Edits to a minibinder against a DUF3168 domain-containing protein

The target is a DUF3168 domain-containing protein from Nitratireductor.

Target sequence: MLAAAFELQKAVFGTLAADTGLTGALGGEKLYDLAPARTAYPYVTFGPTSTHDWSTDTEQGSEHFFTINVWANGKGRREALQLMDRIDQALMTSPFSVAGHQLVNLRREGSEIHFDEDLIAYHGLIRFRAVIEPV

Starting binder: GLERARVANRVEVDVPDGTELDVDLELVDLKGNTVKAKAKASKVKKGKVRLTATVAKSKISAPRRVKADIKSADDGKPVPSEPPDENIYTVN

Modelled complex:
């Protein structure tokens, strides 16, 4: 269960880092677990996450919820929305592997965007649900 | 092709433990190709069910969306599942 969560995060970051449309729009591989202080916009962070047992009577499995955050201060919400759309397309339309595991399904659960008046920036987020089995 | 693949999905259903299920899957790839298959359902326990089916590898690409048509074997009544009809899954 914890190994699956780690490998899932690695696979998600690897998939996003390999998407040249996304990294071009970010101005580099600006994908962080914990962003450095005063990181320049735009950038992407991973989390929050949760992991739950999803074993059946005979088959081990785990359920993973994770969030991908976008931080952007372009004109209006457009830059944040475009980055969110690119992240969604990269994860939902490009097959990826989770090392040592089988990805059973991946689903977008929802998205939100709001303007943070203290940061003078848009915060967009996309929530995903994955179900994973050991191989 | 000539090869067969197993596909799996995991869903929650709101039925008692041990309920027998009849499950048909509709698998749709990103190109819109569709294949239908009968699925085996694991024993319902605490509403959790693993669905498995076998499909021809030549008929569908990964990733795929899955739509499950789940019915109680006892009375044929539809059984809603969570997540809803559209999920992406891998084929091994």
């Amino acid at each position: 269960m914890l190994a699956a969560a780690f490998e899932l995060q690695k696979a998600v970051f690897g998939t996003l880092a390999a998407d040249t449309g996304l990294t071009g729009a970010l101005g580099g591989e600006k994908l962080y677990d914990l962003a450095p202080a005063r990181t320049a916009y735009p950038y992407v962070t991973f989390g929050p996450t949760s992991t739950h047992d999803w074993s059946t009577d005979t088959e081990q499995g785990s359920e993973h919820f994770f969030t991908i955050n976008v931080w952007a201060n372009g004109k209006g919400r457009r830059e944040a929305l475009q980055l969110m759309d690119r992240i969604d397309q990269a994860l939902m339309t490009s097959p990826f592997s989770v090392a040592g595991h089988q990805l059973v399904n991946l689903r977008r659960e929802g998205s939100e965007i709001h303007f943070d008046e203290d940061l003078i920036a848009y915060h967009g987020l996309i929530r995903f649900r994955a179900v994973i089995e050991p191989v | 092709g000539l090869e067969r693949a197993r596909v799996a999905n995991r869903v929650e259903v709101d039925v008692p433990d041990g309920t027998e299920l009849d499950v048909d899957l509709e698998l749709v790839d990103l190109k819109g190709n569709t294949v239908k298959a009968k699925a085996k359902a694991s024993k319902v326990k605490k509403g959790k069910v693993r669905l498995t089916a076998t499909v021809a590898k030549s008929k569908i690409s990964a990733p795929r969306r899955v739509k499950a048509d789940i019915k109680s074997a006892d009375d044929g009544k539809p059984v809603p599942s969570e997540p809803p009809d559209e999920n992406i899954y891998t084929v091994n």

All structures and binding effects described here are inferred by computation, not observed in experiments.

(1) When K48R is modeled, the complex is about as stable as before. On the binder's fourth strand, Arg48 keeps the lysine's hydrogen bond to the backbone of target Asp53 and its contact with target Trp54. An added salt bridge to Asp53 brings no clear benefit, and the starting design stays.

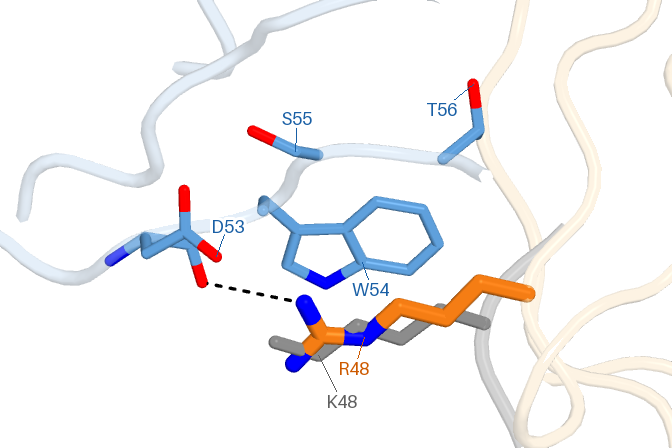
K48R beside target Asp53 and Trp54, with the old side chain gray, the new one orange and target residues blue. Throughout, dashed lines are the polar contacts of just the one model drawn; the text goes by what most predictions agree on, which may be fewer bonds.

(2) Following K48Q, V49D and Y89L, the binder is predicted to bind far more weakly. No reliable bound structure emerges. The edits remove the positive charge near target Asp53, put an acid on the fourth strand and shrink the loop residue lying against target Val104 and Asn105. Their effects cannot be separated, and all are dropped.

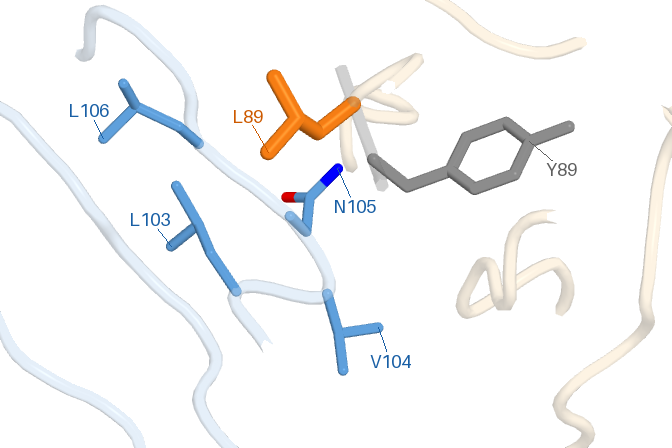
Y89L near target Val104 and Asn105.

(3) Variant Y89Q is predicted to be on par with the starting design. The binder's tyrosine rests against target Val104 and Asn105, whereas glutamine only grazes Asn105. The ring appears dispensable, but the edit is not kept.

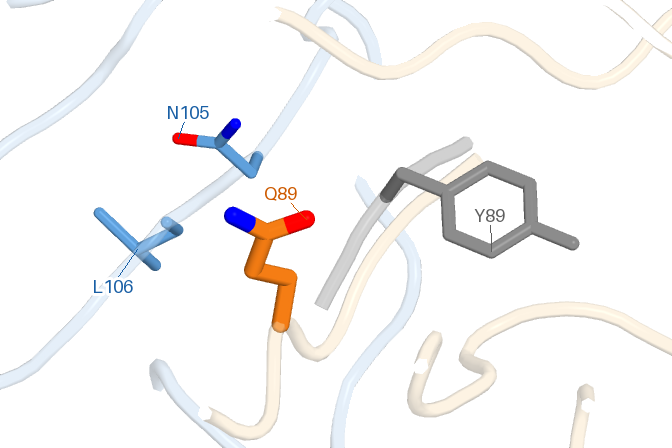
Y89Q near target Asn105 and Leu106, with the old binder laid onto the new pose.

(4) For K48R with P84I and Y89L, predicted binding is weaker than that of the starting design. The binder's placement becomes uncertain. Since K48R alone is neutral, suspicion falls on the tyrosine replacement or on losing binder Pro84, a rigid loop residue touching target Arg107. None is retained.

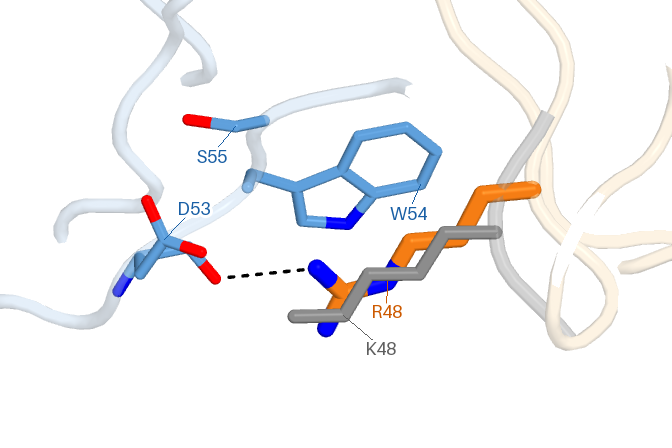
K48R beside target Asp53, Trp54 and Ser55.

(5) R10K and I88Q together strengthen predicted binding, giving a new best design so far. On the binder's first strand, Lys10 keeps the arginine's salt bridge to target Glu133 and hydrogen bonds to the Trp54 and Gln60 backbones. It also reaches the target's Glu59 backbone, Thr56 and Val104, suggesting that the slimmer side chain fits better. On the sixth strand, Gln88 gives up the isoleucine's contact with target Met92 and backbone pairing with Leu106. Neither edit is tested alone.

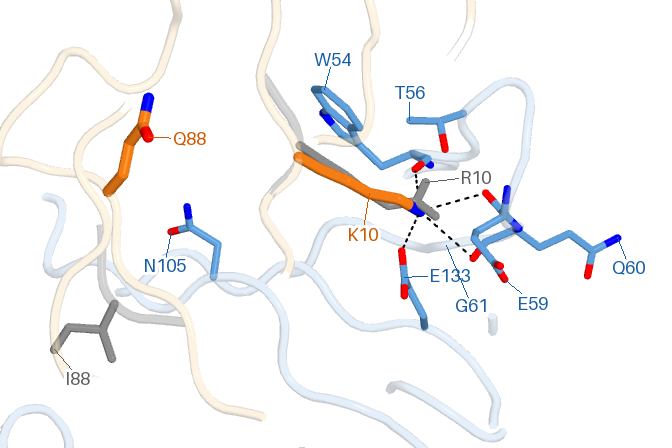
R10K and I88Q with target Trp54, Glu59, Gln60, Asn105 and Glu133.

(6) When K48S is modeled, the complex is greatly destabilized. No dependable binding mode remains, and the edit is discarded. Serine is probably too short to lie along target Trp54 and reach the Asp53 backbone, as both lysine and arginine do.

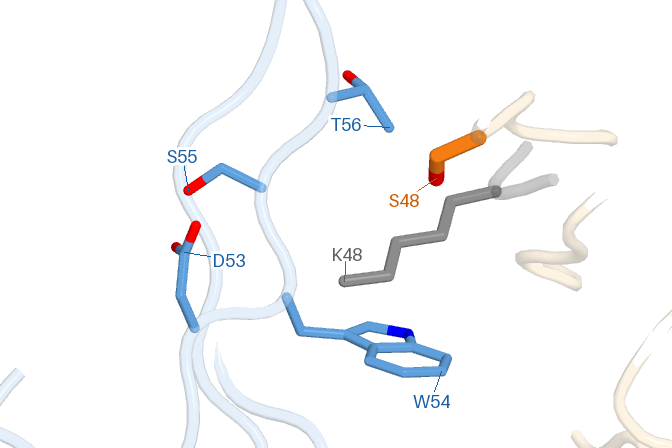
K48S beside target Asp53 and Trp54.

(7) Following Y89I and V91L, the binder is expected to bind more weakly. Binder residue 89 loses its backbone hydrogen bond to target Asn105 and only brushes Val104. Binder Leu91 makes no lasting contact, whereas the valine meets target Leu103. The tail seems to sit less closely, and both edits are dropped.

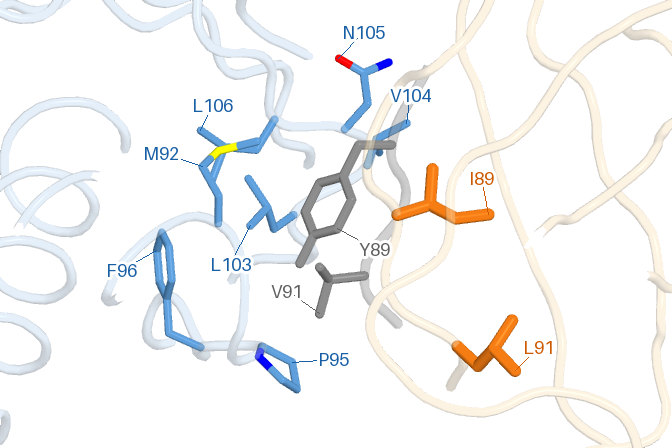
Y89I and V91L near target Leu103, Val104 and Asn105.

(8) Variant P83S is predicted to bind about as well as the best design so far. The binder's loop proline touches target Arg107 and the serine does not, so this contact probably contributes little. Proline stays.

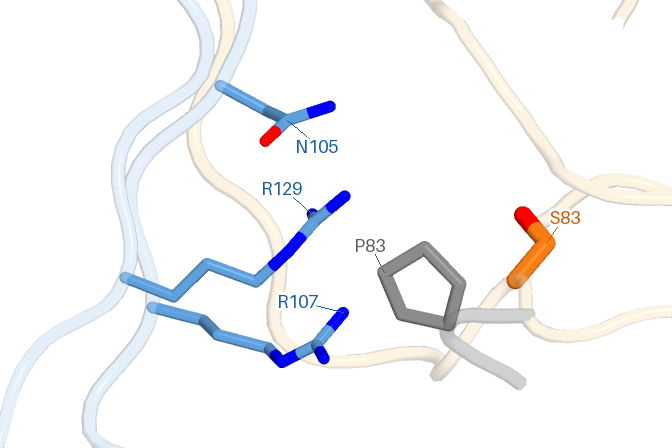
P83S near target Arg107 and Arg129.

(9) With K48G and Y89R, predicted binding is weaker than that of the best design so far. The complex is too uncertain to interpret. Glycine removes the side chain facing target Asp53 and Trp54, consistent with the serine result, but the arginine's share is unknown. Neither is kept.

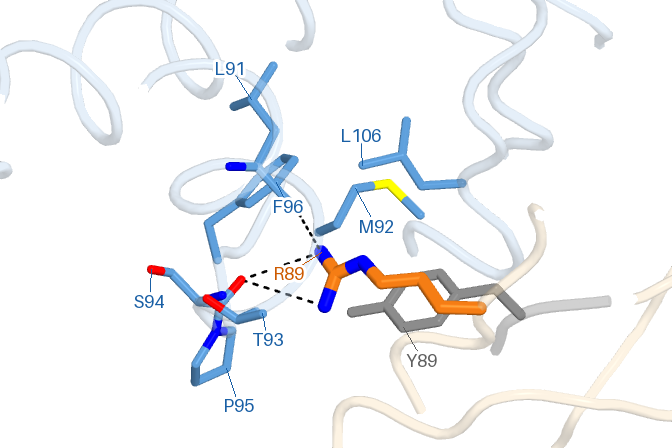
Y89R near target Met92, Pro95 and Leu106.

(10) K10F and R64E sharply weaken predicted binding. They leave no trustworthy pose and are discarded. Binder Arg64, on the fifth strand, has no persistent target contact, so K10F is the likelier cause. Phenylalanine can neither pair with target Glu133 nor donate side-chain hydrogen bonds to the nearby backbone.

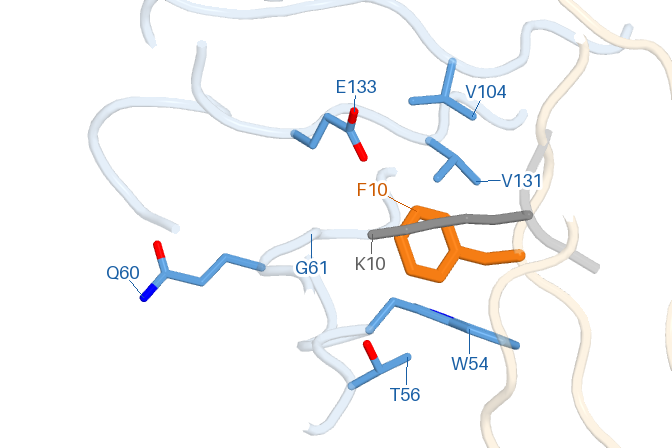
K10F among target Trp54, Gln60, Val131 and Glu133.

(11) When K48F and V91M are modeled, the complex is strongly destabilized. The binder has no well-defined position, and both edits are dropped. A ring might suit target Trp54, but cannot supply the lysine's hydrogen bond to Asp53. The effect of methionine beside target Leu103 is unresolved.

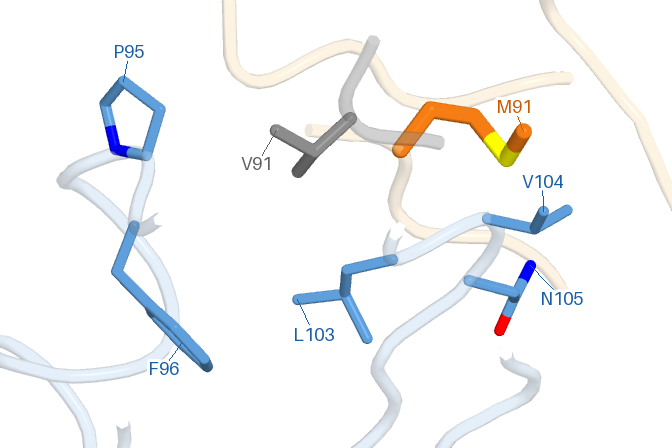
V91M near target Pro95, Phe96 and Leu103.

(12) Following K45F, V49Y and V91A, the binder is predicted to bind much more weakly. No credible complex forms. The edits remove a loop charge beside target Asp57, add bulk at the margin of target Trp54 and Thr56, and shorten the side chain touching target Leu103. Any could contribute, and none is kept.

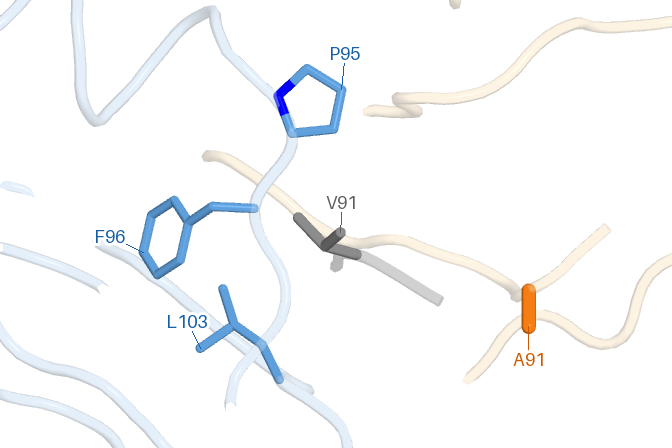
V91A near target Pro95, Phe96 and Leu103, with the variant laid onto the earlier design's pose.

(13) Variant Y89Q is predicted to bind more tightly than the best design so far, and replaces it. Binder residue 89 trades a backbone hydrogen bond to target Asn105 for backbone pairing with Leu106. Its glutamine also lies against target Met92 and hydrogen-bonds to that residue's backbone. The same edit is neutral in variant 3, so its value apparently depends on R10K, I88Q or both.

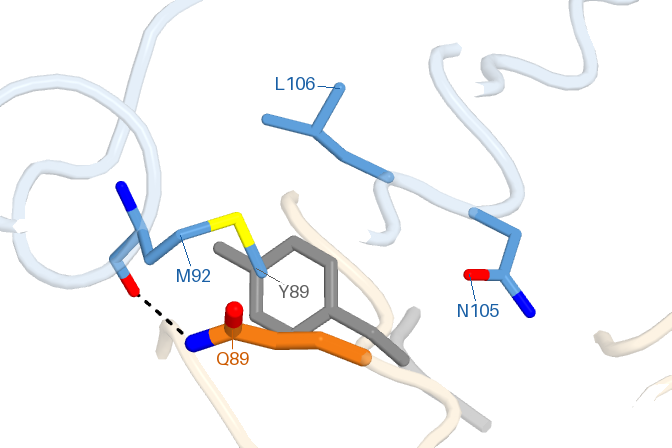
Y89Q with target Met92, Asn105 and Leu106.

(14) For K48R with T90N, predicted binding is stronger than that of the best design so far, and both edits carry forward. Binder Arg48 preserves the contacts with target Asp53 and Trp54. Binder residue 90 moves from grazing target Val104 to grazing Leu103, while binder Glu86 gains contact with target Arg107. The tail may have shifted, but the edited residues' own contacts do not explain the gain.

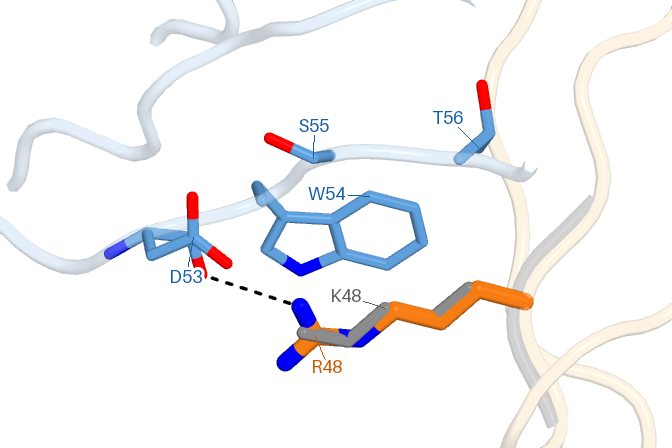
K48R beside target Asp53, Trp54 and Thr56.

(15) N9F and E12Q, both on the binder's first strand, weaken predicted binding. Phe9 loses the asparagine's hydrogen bond to target Asn105 and makes only glancing contact. Gln12 still meets target Trp54, but binder Lys10 loses touch with target Val131. The strand may be less well seated, and the pair is dropped.

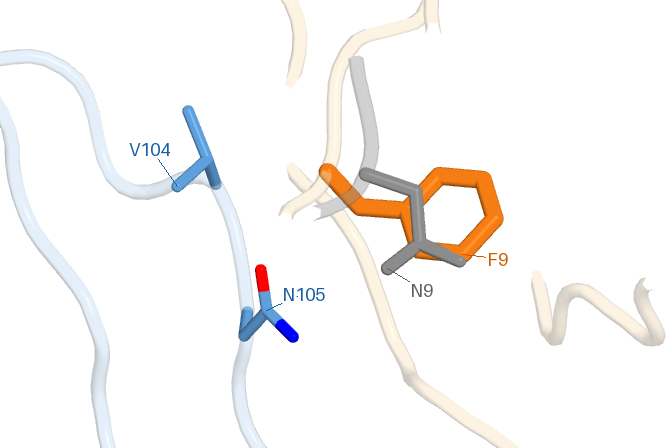
N9F near target Val104 and Asn105.

(16) When K10Y, R48Q and E86V are modeled, the complex is severely destabilized. Its geometry is unreliable, and the variant is discarded. The edits remove the binder's positive charges facing target Glu133 and Asp53, along with the sixth-strand salt bridge to target Arg129. The result fits the earlier losses at positions 10 and 48 without isolating either.

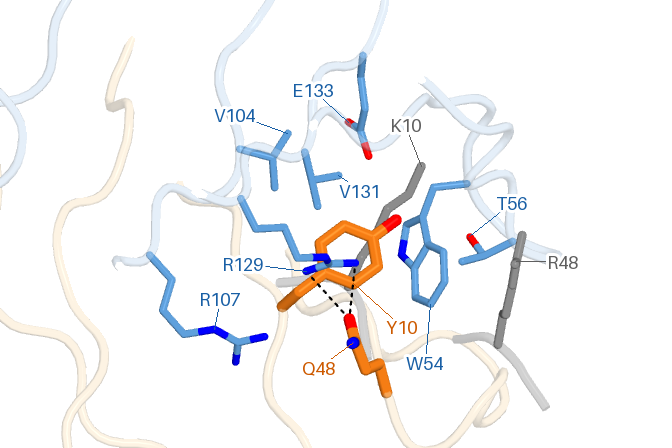
K10Y and R48Q with target Trp54, Thr56, Val131 and Glu133.

(17) Following L30Y and N87S, the binder is expected to bind more weakly. In a binder loop, Tyr30 keeps the leucine's contact with target Thr93 and adds Met92. However, binder Asn87 by now touches target Met92 and pairs with the Leu106 backbone, and serine loses both interactions. Looser strand pairing plausibly outweighs the added contact, and neither edit is kept.

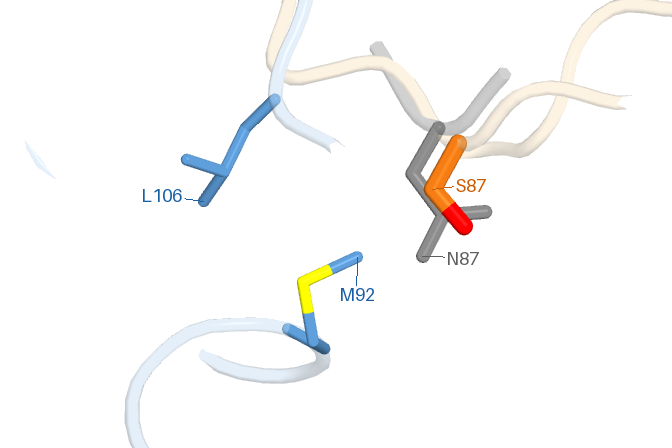
N87S near target Met92 and Leu106.

(18) Variant K10Q, K43R and R48Y is predicted to bind far more loosely than the best design so far. It yields no convincing pose and is dropped. K43R conserves a loop charge beside target Asp57, so neutralizing binder positions 10 and 48 is the likelier cause. The new polar groups evidently do not compensate.

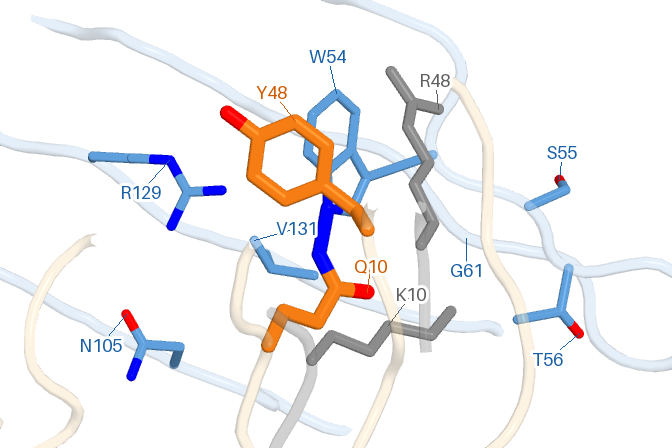
K10Q and R48Y with target Trp54, Thr56 and Val131.

(19) With L2A, N9F and E86S, predicted binding is stronger than that of the best design so far, and all are kept. Binder residue 2 has no lasting target contact before or after. Phe9 now rests against target Asn105 in place of a hydrogen bond. Ser86 gives up the salt bridge to target Arg129 but hydrogen-bonds to the Leu106 backbone, and binder Asn87 gains a bond to the target's Met92 backbone. The smaller serine may let the strand settle closer, although no edit is isolated and N9F also appears in the weaker variant 15.

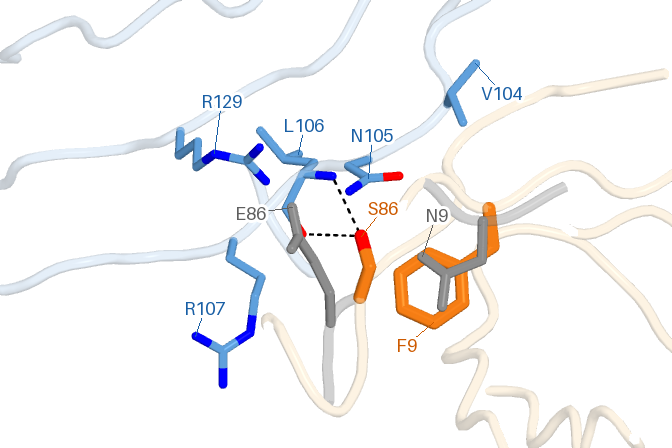
E86S and N9F with target Asn105, Leu106, Arg107 and Arg129.

Variant 19 is the best overall, with a confidently modeled interface and far stronger predicted binding than the start. It carries L2A, N9F, R10K, K48R, E86S, I88Q, Y89Q and T90N.

Final binder: GAERARVAFKVEVDVPDGTELDVDLELVDLKGNTVKAKAKASKVKKGRVRLTATVAKSKISAPRRVKADIKSADDGKPVPSEPPDSNQQNVN

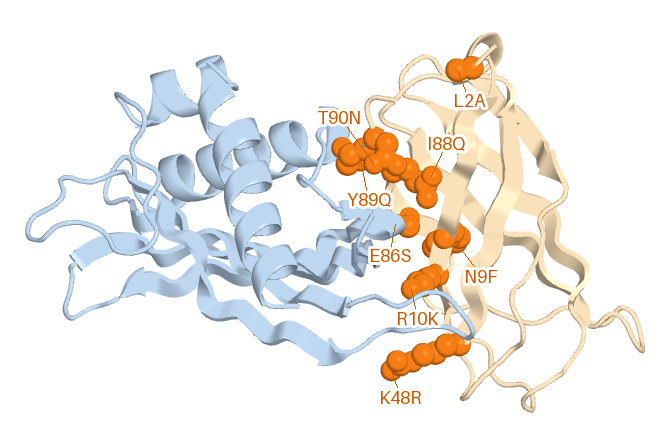
The final complex, with the target pale blue, the binder pale orange and side chains that differ from the start as orange spheres.

The predictions favor long, positively charged binder side chains around target Trp54. Lysine at binder position 10 bonds to the target backbone and pairs with Glu133, which binder Arg50 also engages. Position 48 accepts lysine or arginine, reaching along Trp54 to the Asp53 backbone. Every variant with an uncharged residue at 10 or 48 fares worse, although only K48S is tested alone.

Along target residues 103 to 107, the predictions favor a polar binder strand and tail that hydrogen-bond to the target backbone. Binder Ser86 and Asn87 engage Leu106, and Gln88 engages Val104. Binder Gln89 finally lies among target Pro95, Phe96, Leu103 and Leu106, bonding to the Leu91 and Ser94 backbones. Leucine, isoleucine or arginine at 89, serine at 87 and replacements of binder Val91 occur only in weaker combinations, which makes them tentative choices to avoid.